A nanobody against a TIGR00268 family protein

The starting design was a 125-residue nanobody that sat against a largely helical face of a TIGR00268 family protein, mainly through its CDR2 and CDR3 loops. All structures and outcomes here came from prediction, and no binding was measured.

Target sequence: MVEMAEDHLKSLGLKQVRVRVHGSVARIEVLEEELEKVLLSRNRIAKELKKAGFKYIALDLQGFRSGSMNEVL

Starting nanobody: QVQLVESGGGSVQAGGSLRLSCAASGQTSSINEFGWFRQAPGKEREGVAALLTDDGATYYADSVKGRFTVSLDNAKNTVYLQMNSLKPEDTALYYCAASTKRGIITTEPKKYSYWGQGTQVTVSA

Modelled complex:
């Protein structure tokens, strides 16, 4: 589920993306320079991730974090 | 399978306004994004504005924010670029472009597959 969602988001043109799963919530981590365009494209992104089975779609405002120590598979 | 024809270019004094039009024809239901681009002599083609067709979301280059507005008339399959407060630096050949791929909003030229012929905009001091 996570790998497919990350691959799908990359196919939308995101250079680097991570998807963190918290129950039915997909939390998206993107590069800081992509945050604005992700927000502008939010309806398209949300529609695609809901098709993948997530109920709620969240954008991590901090973007990618160094070390990725908080990442959960 | 998608054709784009720009119109509305011309000459104007600094501070003036122009409205560019781009009529799309062919398989227009497959268009997911429109973009406006420009190329001044000796410069690389640069993105000016983009619009997603499903919800009308728009993105603008910093150099044109607040002065340019992109819009879409779905009934006519025509995208517009309203250019206000024009500056000599806006002088360029302006291109309309379209993408049939679903993606995040972008002004990267390589993400666009269909291009118009361009319309010249000249802004004199």
């Amino acid at each position: 589920m996570v790998e497919m969602a990350e691959d799908h988001l990359k196919s939308l043109g995101l250079k680097q993306v991570r998807v963190r799963v918290h129950g039915s919530v997909a939390r998206i981590e993107v590069l800081e320079e992509e945050l604005e365009k992700v927000l502008l494209s939010r309806n398209r992104i949300a529609k695609e991730l809901k098709k993948a089975g997530f109920k709620y779609i969240a954008l991590d405002l901090q973007g990618f974090r160094s070390g990725s120590m908080n990442e959960v598979l | 399978q998608v054709q784009l024809v720009e119109s509305g270019g011309g000459s104007v004094q600094a501070g003036g306004s122009l409205r560019l039009s781009c009529a799309a024809s062919g398989q227009t239901s497959s268009i997911n994004e429109f973009g406006w681009f420009r190329q001044a002599p000796g410069k690389e083609r640069e993105g000016v504005a983009a619009l997603l067709t499903d919800d009308g979301a728009t993105y603008y280059a910093d150099s044109v924010k607040g002065r340019f507005t992109v819009s879409l008339d779905n009934a006519k399959n025509t995208v517009y670029l309203q250019m206000n407060s024009l500056k000599p630096e806006d002088t360029a050949l302006y291109y309309c472009a379209a993408s049939t791929k679903r993606g995040i909003i972008t002004t990267e030229p390589k993400k666009y597959s269909y291009w118009g012929q361009g319309t010249q905009v000249t802004v004199s001091a």

Residues are numbered sequentially along each chain, not by an antibody scheme. The target's Arg44 was surrounded by nanobody residues Asn32, Leu52, Asp54, Arg102 and Gly103. Nearby, the nanobody's Ile104 and Ile105 packed against the target, and its framework Lys65 formed a salt bridge with target Glu36. Each variant was built from and compared with the current lead, initially the starting design. All replacements were in the nanobody, and their contact partners belong to the target.

The first variant changed Arg102 to His and Ile105 to Tyr, both in CDR3. Arg102 had packed against target Arg44 despite their shared charge, while Ile105 had rested on Lys37 and Leu40 and hydrogen-bonded to Ser41 through its backbone. The result was a large predicted loss. No reliable binding pose emerged, possibly because tyrosine was too bulky at 105, although histidine may have contributed.

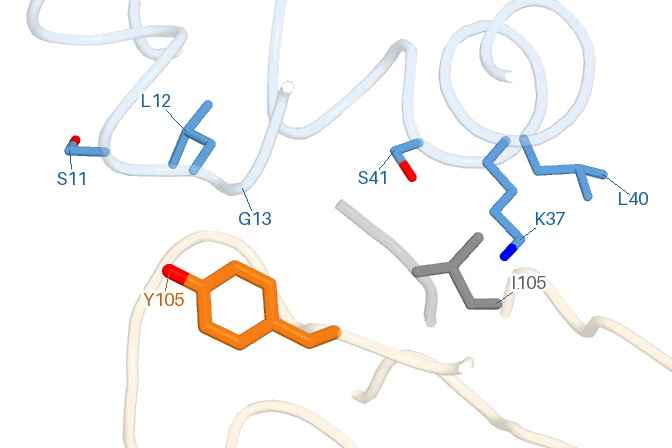
Ile105 to Tyr, overlaid on the earlier pose near target Lys37, Leu40 and Ser41, with the old side chain gray, the new one orange and target residues blue. These views use one predicted model apiece and draw its polar contacts as dashes; the text counts only contacts that most of the models share.

Next came Tyr59 to Arg in CDR2 and Ile105 to Arg. Both original residues had packed on target Lys37 and Leu40, and Tyr59 also reached Glu36. This variant came out far behind in the prediction, with no dependable placement. Adding positive charges beside Lys37 and the nonpolar Leu40 probably suited neither.

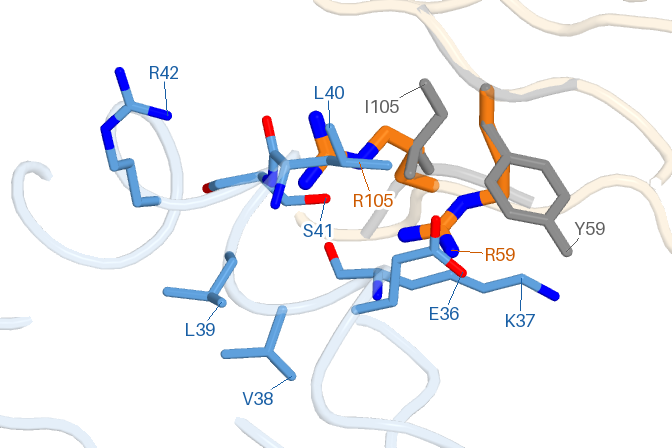
Tyr59 to Arg and Ile105 to Arg, overlaid on the earlier pose near target Glu36, Lys37 and Leu40.

Asp55 to Ser was paired with Ile104 to Val. Asp55 had hydrogen-bonded to target Asn43, while Ile104 had lain against Leu14, Ser41 and Ile45 with a backbone-to-backbone hydrogen bond to Leu12. The pair was predicted to be very harmful, and the pose became uncertain. Both side chains were shortened, which may have loosened the hydrophobic fit, the Asn43 bond or both.

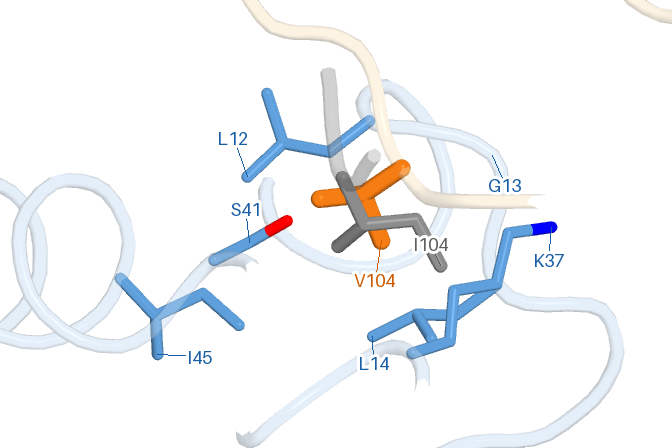
Ile104 to Val among target Leu12, Leu14, Ser41 and Ile45.

Another variant carried Gly103 to Ser and Lys111 to Ser in CDR3. The glycine backbone had hydrogen-bonded to target Arg44, and the lysine had only grazed Gly13. These replacements were predicted to be harmless but no improvement, so the lead was unchanged. Ser103 kept the backbone bond and added packing on Leu12, while Ser111 made no lasting contact. Position 103 apparently had room for a small side chain.

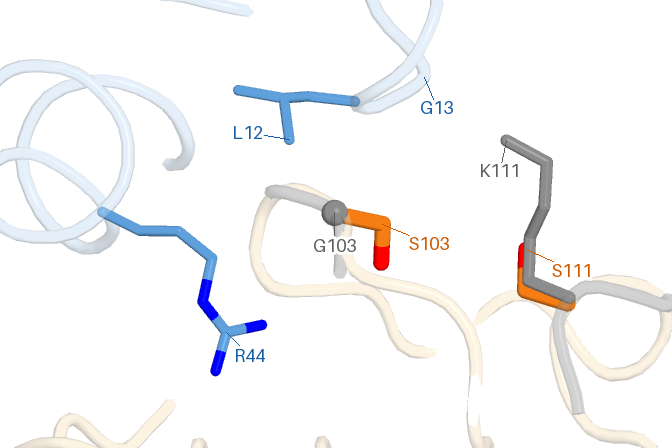
Gly103 to Ser and Lys111 to Ser with target Leu12, Gly13 and Arg44.

Asp54 to Leu and Glu108 to Leu followed. Asp54 had packed against target Arg44 and formed a salt bridge with it, whereas Glu108 in CDR3 had just brushed Lys15. A large predicted loss resulted, and the complex could not be modelled with confidence. Leucine cannot pair with a positive charge, making the lost salt bridge a likely cause.

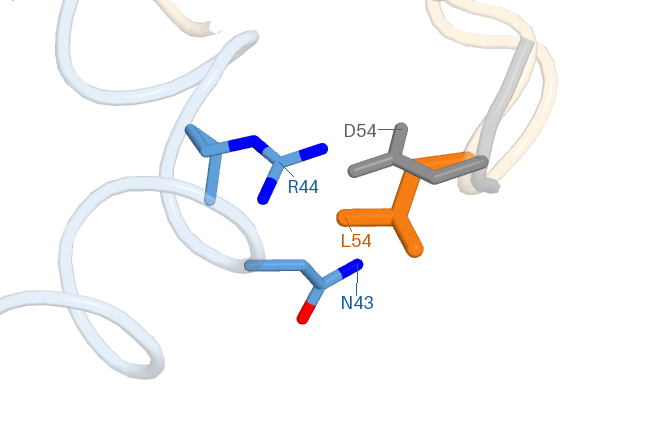
Asp54 to Leu beside target Asn43 and Arg44.

Thr53 to Gln in CDR2 was combined with Arg102 to His. Thr53 had been in marginal contact with target Arg44, and Arg102 had packed against it. The variant came out behind in the prediction. Gln53 had no persistent partner and His102 only skimmed Arg44, so lost packing may have outweighed relief from charge repulsion. Because a pose survived with His102, the tyrosine became the stronger suspect in the first variant.

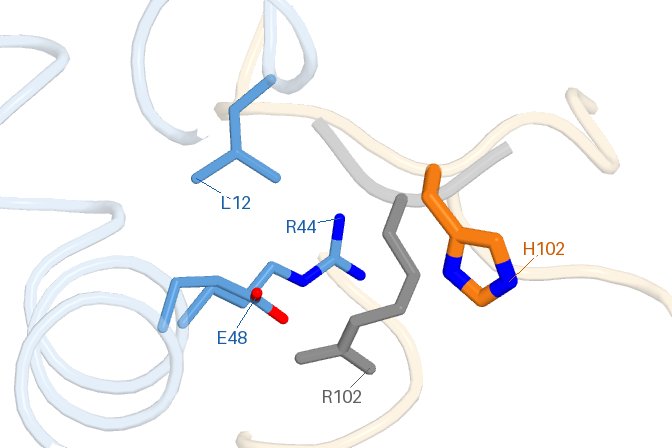
Arg102 to His near target Leu12, Arg44 and Glu48.

Thr53 to Val was then tried with Gly103 to Ile, altering the light threonine contact and the glycine whose backbone bonded to target Arg44. The combination was predicted to be strongly harmful and gave no trustworthy pose. Valine is close to threonine in size, so crowding by the much larger isoleucine seemed the likelier explanation.

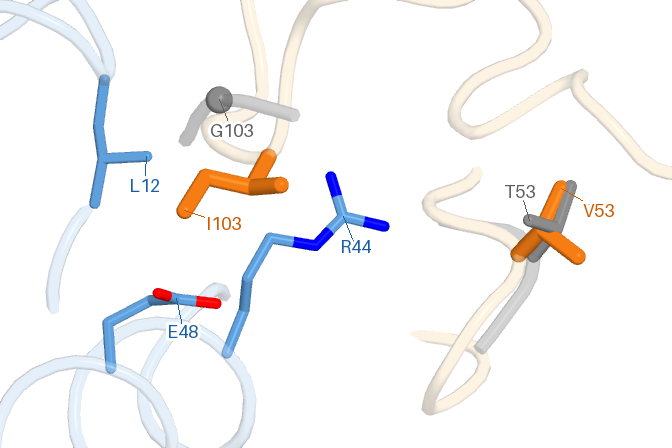
Thr53 to Val and Gly103 to Ile, overlaid on the earlier pose near target Leu12, Arg44 and Glu48.

Within CDR2, Leu52 to Tyr accompanied Asp54 to Asn. Leu52 had packed on target Ser41 and Arg44, next to the Asp54 salt bridge. The variant fell far behind in the prediction, and its position on the target was unresolved. Asparagine keeps the shape of aspartate without its charge, and tyrosine adds a ring close to the helix; either could have disturbed the fit around Arg44.

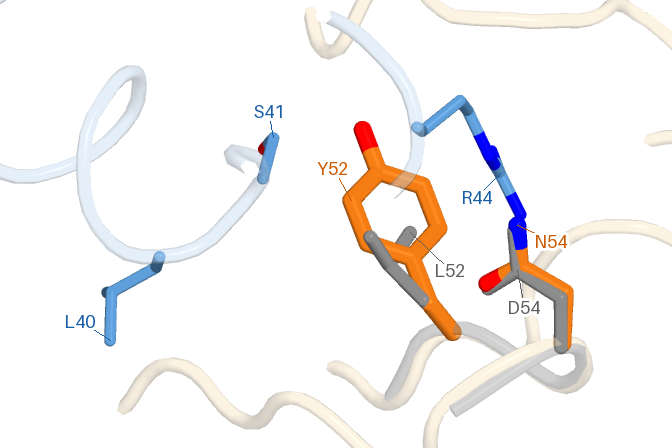
Leu52 to Tyr and Asp54 to Asn, overlaid on the earlier pose near target Leu40, Ser41 and Arg44.

The next replacements were Thr58 to Ile in CDR2 and Gly103 to Thr. Thr58 had lightly touched target Leu40, and Gly103 had supplied its backbone bond to Arg44. This gave a predicted gain, and both were carried into a new lead. Ile58 remained peripheral, while Thr103 kept the bond and packed on Leu12. Threonine may have filled that space better than serine without the bulk of isoleucine, but a contribution from Ile58 could not be excluded.

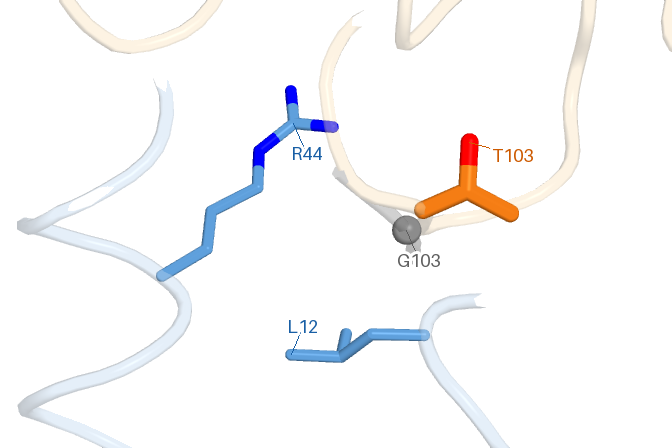
Gly103 to Thr with target Leu12 and Arg44.

On this lead, Thr103 to Ile was paired with Ile105 to Asp. Thr103 had contacted target Leu12 and Arg44, and Ile105 had contacted Lys37, Leu40 and Ser41. The predicted loss was large, leaving no credible pose. Isoleucine may again have been too big at 103, and aspartate was a poor match for Leu40 even with Lys37 nearby.

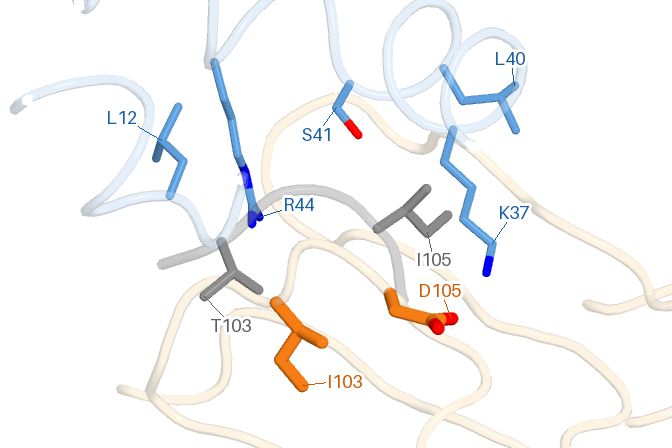
Thr103 to Ile and Ile105 to Asp, overlaid on the earlier pose near target Leu12, Lys37, Leu40 and Arg44.

Arg102 to Tyr came with Ile105 to Leu. In the current lead, Arg102 packed on target Arg44, lay near the similarly charged Lys47 and formed a salt bridge with Glu48, while Ile105 covered Lys37 and Leu40. The changes were predicted to be very harmful, with no settled binding arrangement. The lost salt bridge, the tyrosine's fit or the different branching of leucine could each have mattered.

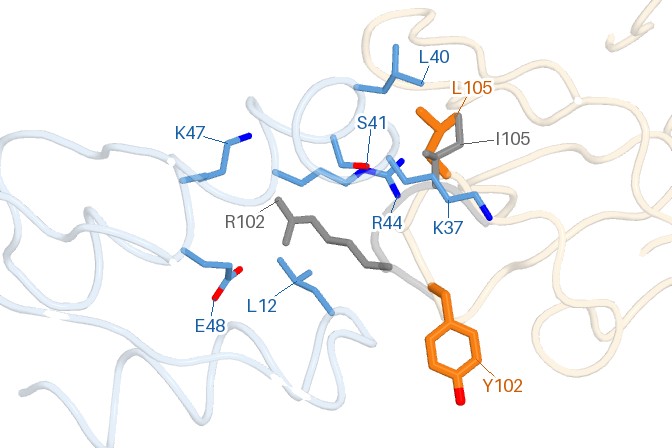
Arg102 to Tyr and Ile105 to Leu, overlaid on the earlier pose near target Lys37, Leu40, Arg44 and Glu48.

Ile58 to Tyr and Tyr59 to Phe altered adjacent residues, the former at the edge of target Leu40 and the latter packed on Glu36, Lys37 and Leu40. The outcome was a predicted loss. Both new residues touched the same partners as before, so the contacts offered no explanation.

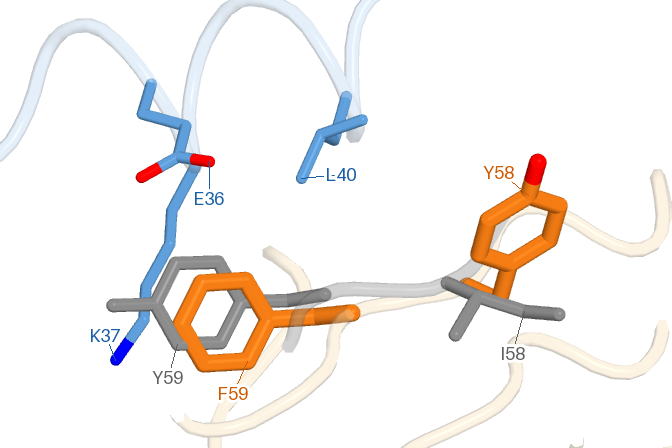
Ile58 to Tyr and Tyr59 to Phe beside target Glu36, Lys37 and Leu40.

Arg102 to Phe was combined with Lys111 to Ser. The arginine had bridged to target Glu48 while lying close to Arg44 and Lys47, and the lysine had grazed Gly13. This variant came out ahead in the prediction and became the current lead. Phe102 packed on Leu12, Arg44 and Glu48, and Ser111 had no stable contact. Ring packing and reduced repulsion probably outweighed the lost salt bridge, although the serine's effect was not isolated.

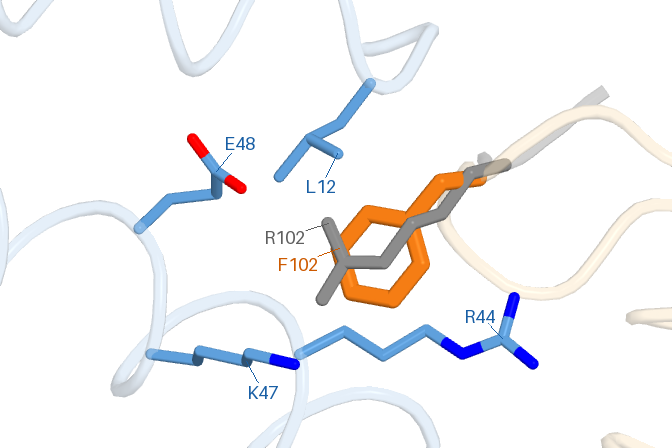
Arg102 to Phe among target Leu12, Arg44, Lys47 and Glu48.

Tyr59 to Phe was next paired with Ile104 to Arg. Tyr59 had lain along target Glu36, Lys37 and Leu40, and Ile104 now packed on Leu12 as well as Leu14, Ser41 and Ile45. A large predicted loss followed, without a reliable pose. Phe59 had previously preserved its contacts, which pointed to the charged arginine in a mostly hydrophobic site.

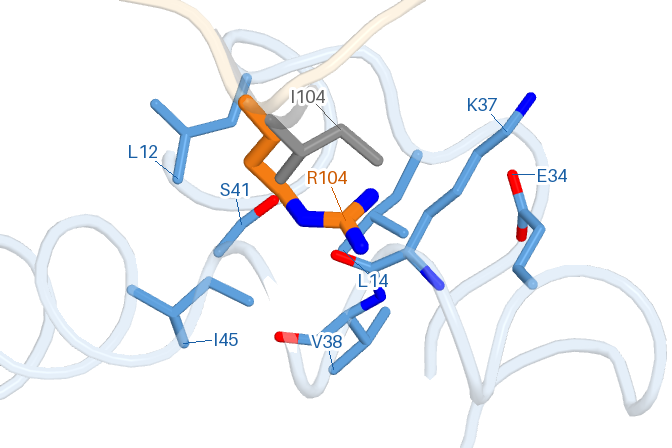
Ile104 to Arg, overlaid on the earlier pose near target Leu12, Leu14, Ser41 and Ile45.

Asp55 to Val and Ile104 to Trp replaced the hydrogen-bond partner of target Asn43 and the side chain nestled among Leu12, Leu14 and Ile45. The variant came out far behind in the prediction and could not be placed with confidence. Valine's side chain cannot hydrogen-bond, and tryptophan, though hydrophobic, may have overfilled the site.

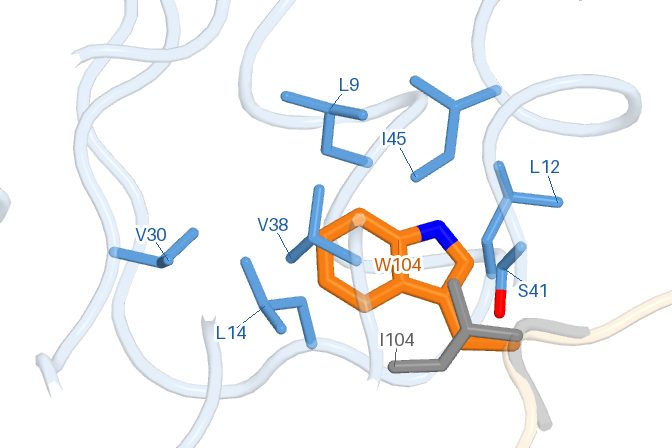
Ile104 to Trp among target Leu12, Leu14, Val38 and Ile45.

Leu52 to Phe was tried with Phe102 to Tyr. Both original residues had packed on target Arg44, with Leu52 also touching Ser41 and Phe102 reaching Leu12 and Glu48. The pair was predicted to be severely harmful, and no convincing pose remained. An aromatic ring at 52 and tyrosine at 102 had each appeared in an earlier large predicted loss, so either the ring's bulk or the added hydroxyl may have fitted poorly.

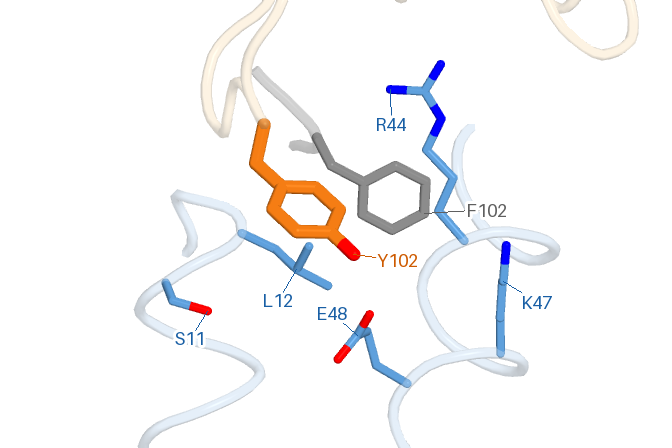
Phe102 to Tyr, overlaid on the earlier pose near target Leu12, Arg44, Lys47 and Glu48.

Asp55 to Tyr accompanied Ile105 to Leu, changing the residue bonded to target Asn43 and the one covering Lys37 and Leu40. The result was a predicted loss. Tyr55 packed on Asn43 and Arg44 without the hydrogen bond, Leu105 kept the isoleucine's contacts, and nanobody Asp62 came close to the like-charged target Glu36. The missing bond and new repulsion were plausible causes. Leu105 could evidently support a pose, casting more suspicion on Tyr102 in their earlier pairing.

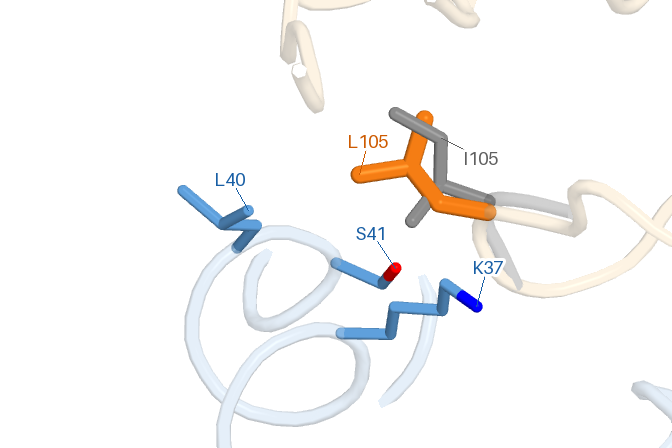
Ile105 to Leu beside target Lys37, Leu40 and Ser41.

Asn32 to Glu in CDR1 was combined with Tyr59 to Phe. The asparagine backbone had hydrogen-bonded to target Arg44, and the tyrosine had packed on Glu36, Lys37 and Leu40. This produced a predicted gain, and both replacements were retained. Glu32 kept the backbone bond and added a salt bridge to Arg44, while Phe59 preserved the packing. The new charge pair was the likeliest reason, though neither replacement was tested alone.

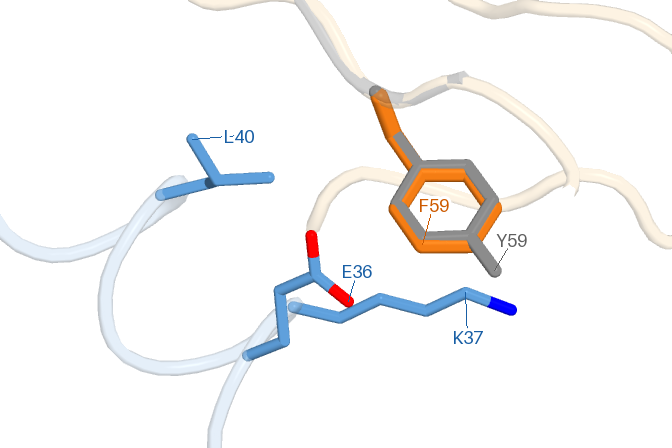
Tyr59 to Phe beside target Glu36, Lys37 and Leu40.

This variant was the best overall and came out far ahead of the starting design in the prediction. It carried Asn32 to Glu, Thr58 to Ile, Tyr59 to Phe, Arg102 to Phe, Gly103 to Thr and Lys111 to Ser. Its confidently modelled interface also included nanobody Ala57 packing on target Leu40, Thr107 hydrogen-bonding to Lys37 and Glu108 forming a salt bridge with Lys15.

Final nanobody: QVQLVESGGGSVQAGGSLRLSCAASGQTSSIEEFGWFRQAPGKEREGVAALLTDDGAIFYADSVKGRFTVSLDNAKNTVYLQMNSLKPEDTALYYCAASTKFTIITTEPKSYSYWGQGTQVTVSA

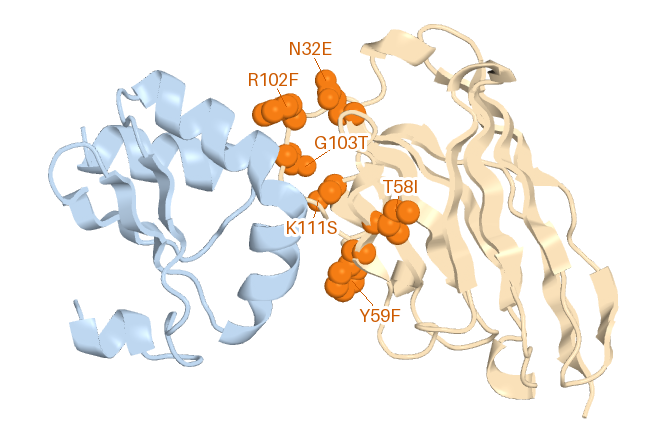
The whole final complex, with the target pale blue, the nanobody pale orange and side chains that differ from the start as orange spheres.

Taken together, the predictions favored surrounding target Arg44 with acidic side chains at nanobody positions 32 and 54, leucine at 52 and phenylalanine at 102. They favored a modest side chain at 103, such as threonine, that reached target Leu12 while keeping the backbone bond to Arg44. Isoleucine suited both 104, among target Leu12, Leu14 and Ile45, and 105, over Lys37 and Leu40. An aromatic ring at 59 covered the same helix, and Asp55 and Lys65 provided polar links to target Asn43 and Glu36.

Because replacements were always paired, the cautions are inferences. The predictions argued against neutralizing Asp54 or replacing Asp55, and against aromatic rings at 52, tyrosine at 102 and isoleucine at 103. Above all, they disfavored charged or bulky side chains at 104 and 105, where medium-sized hydrophobic residues appeared to fit this target best.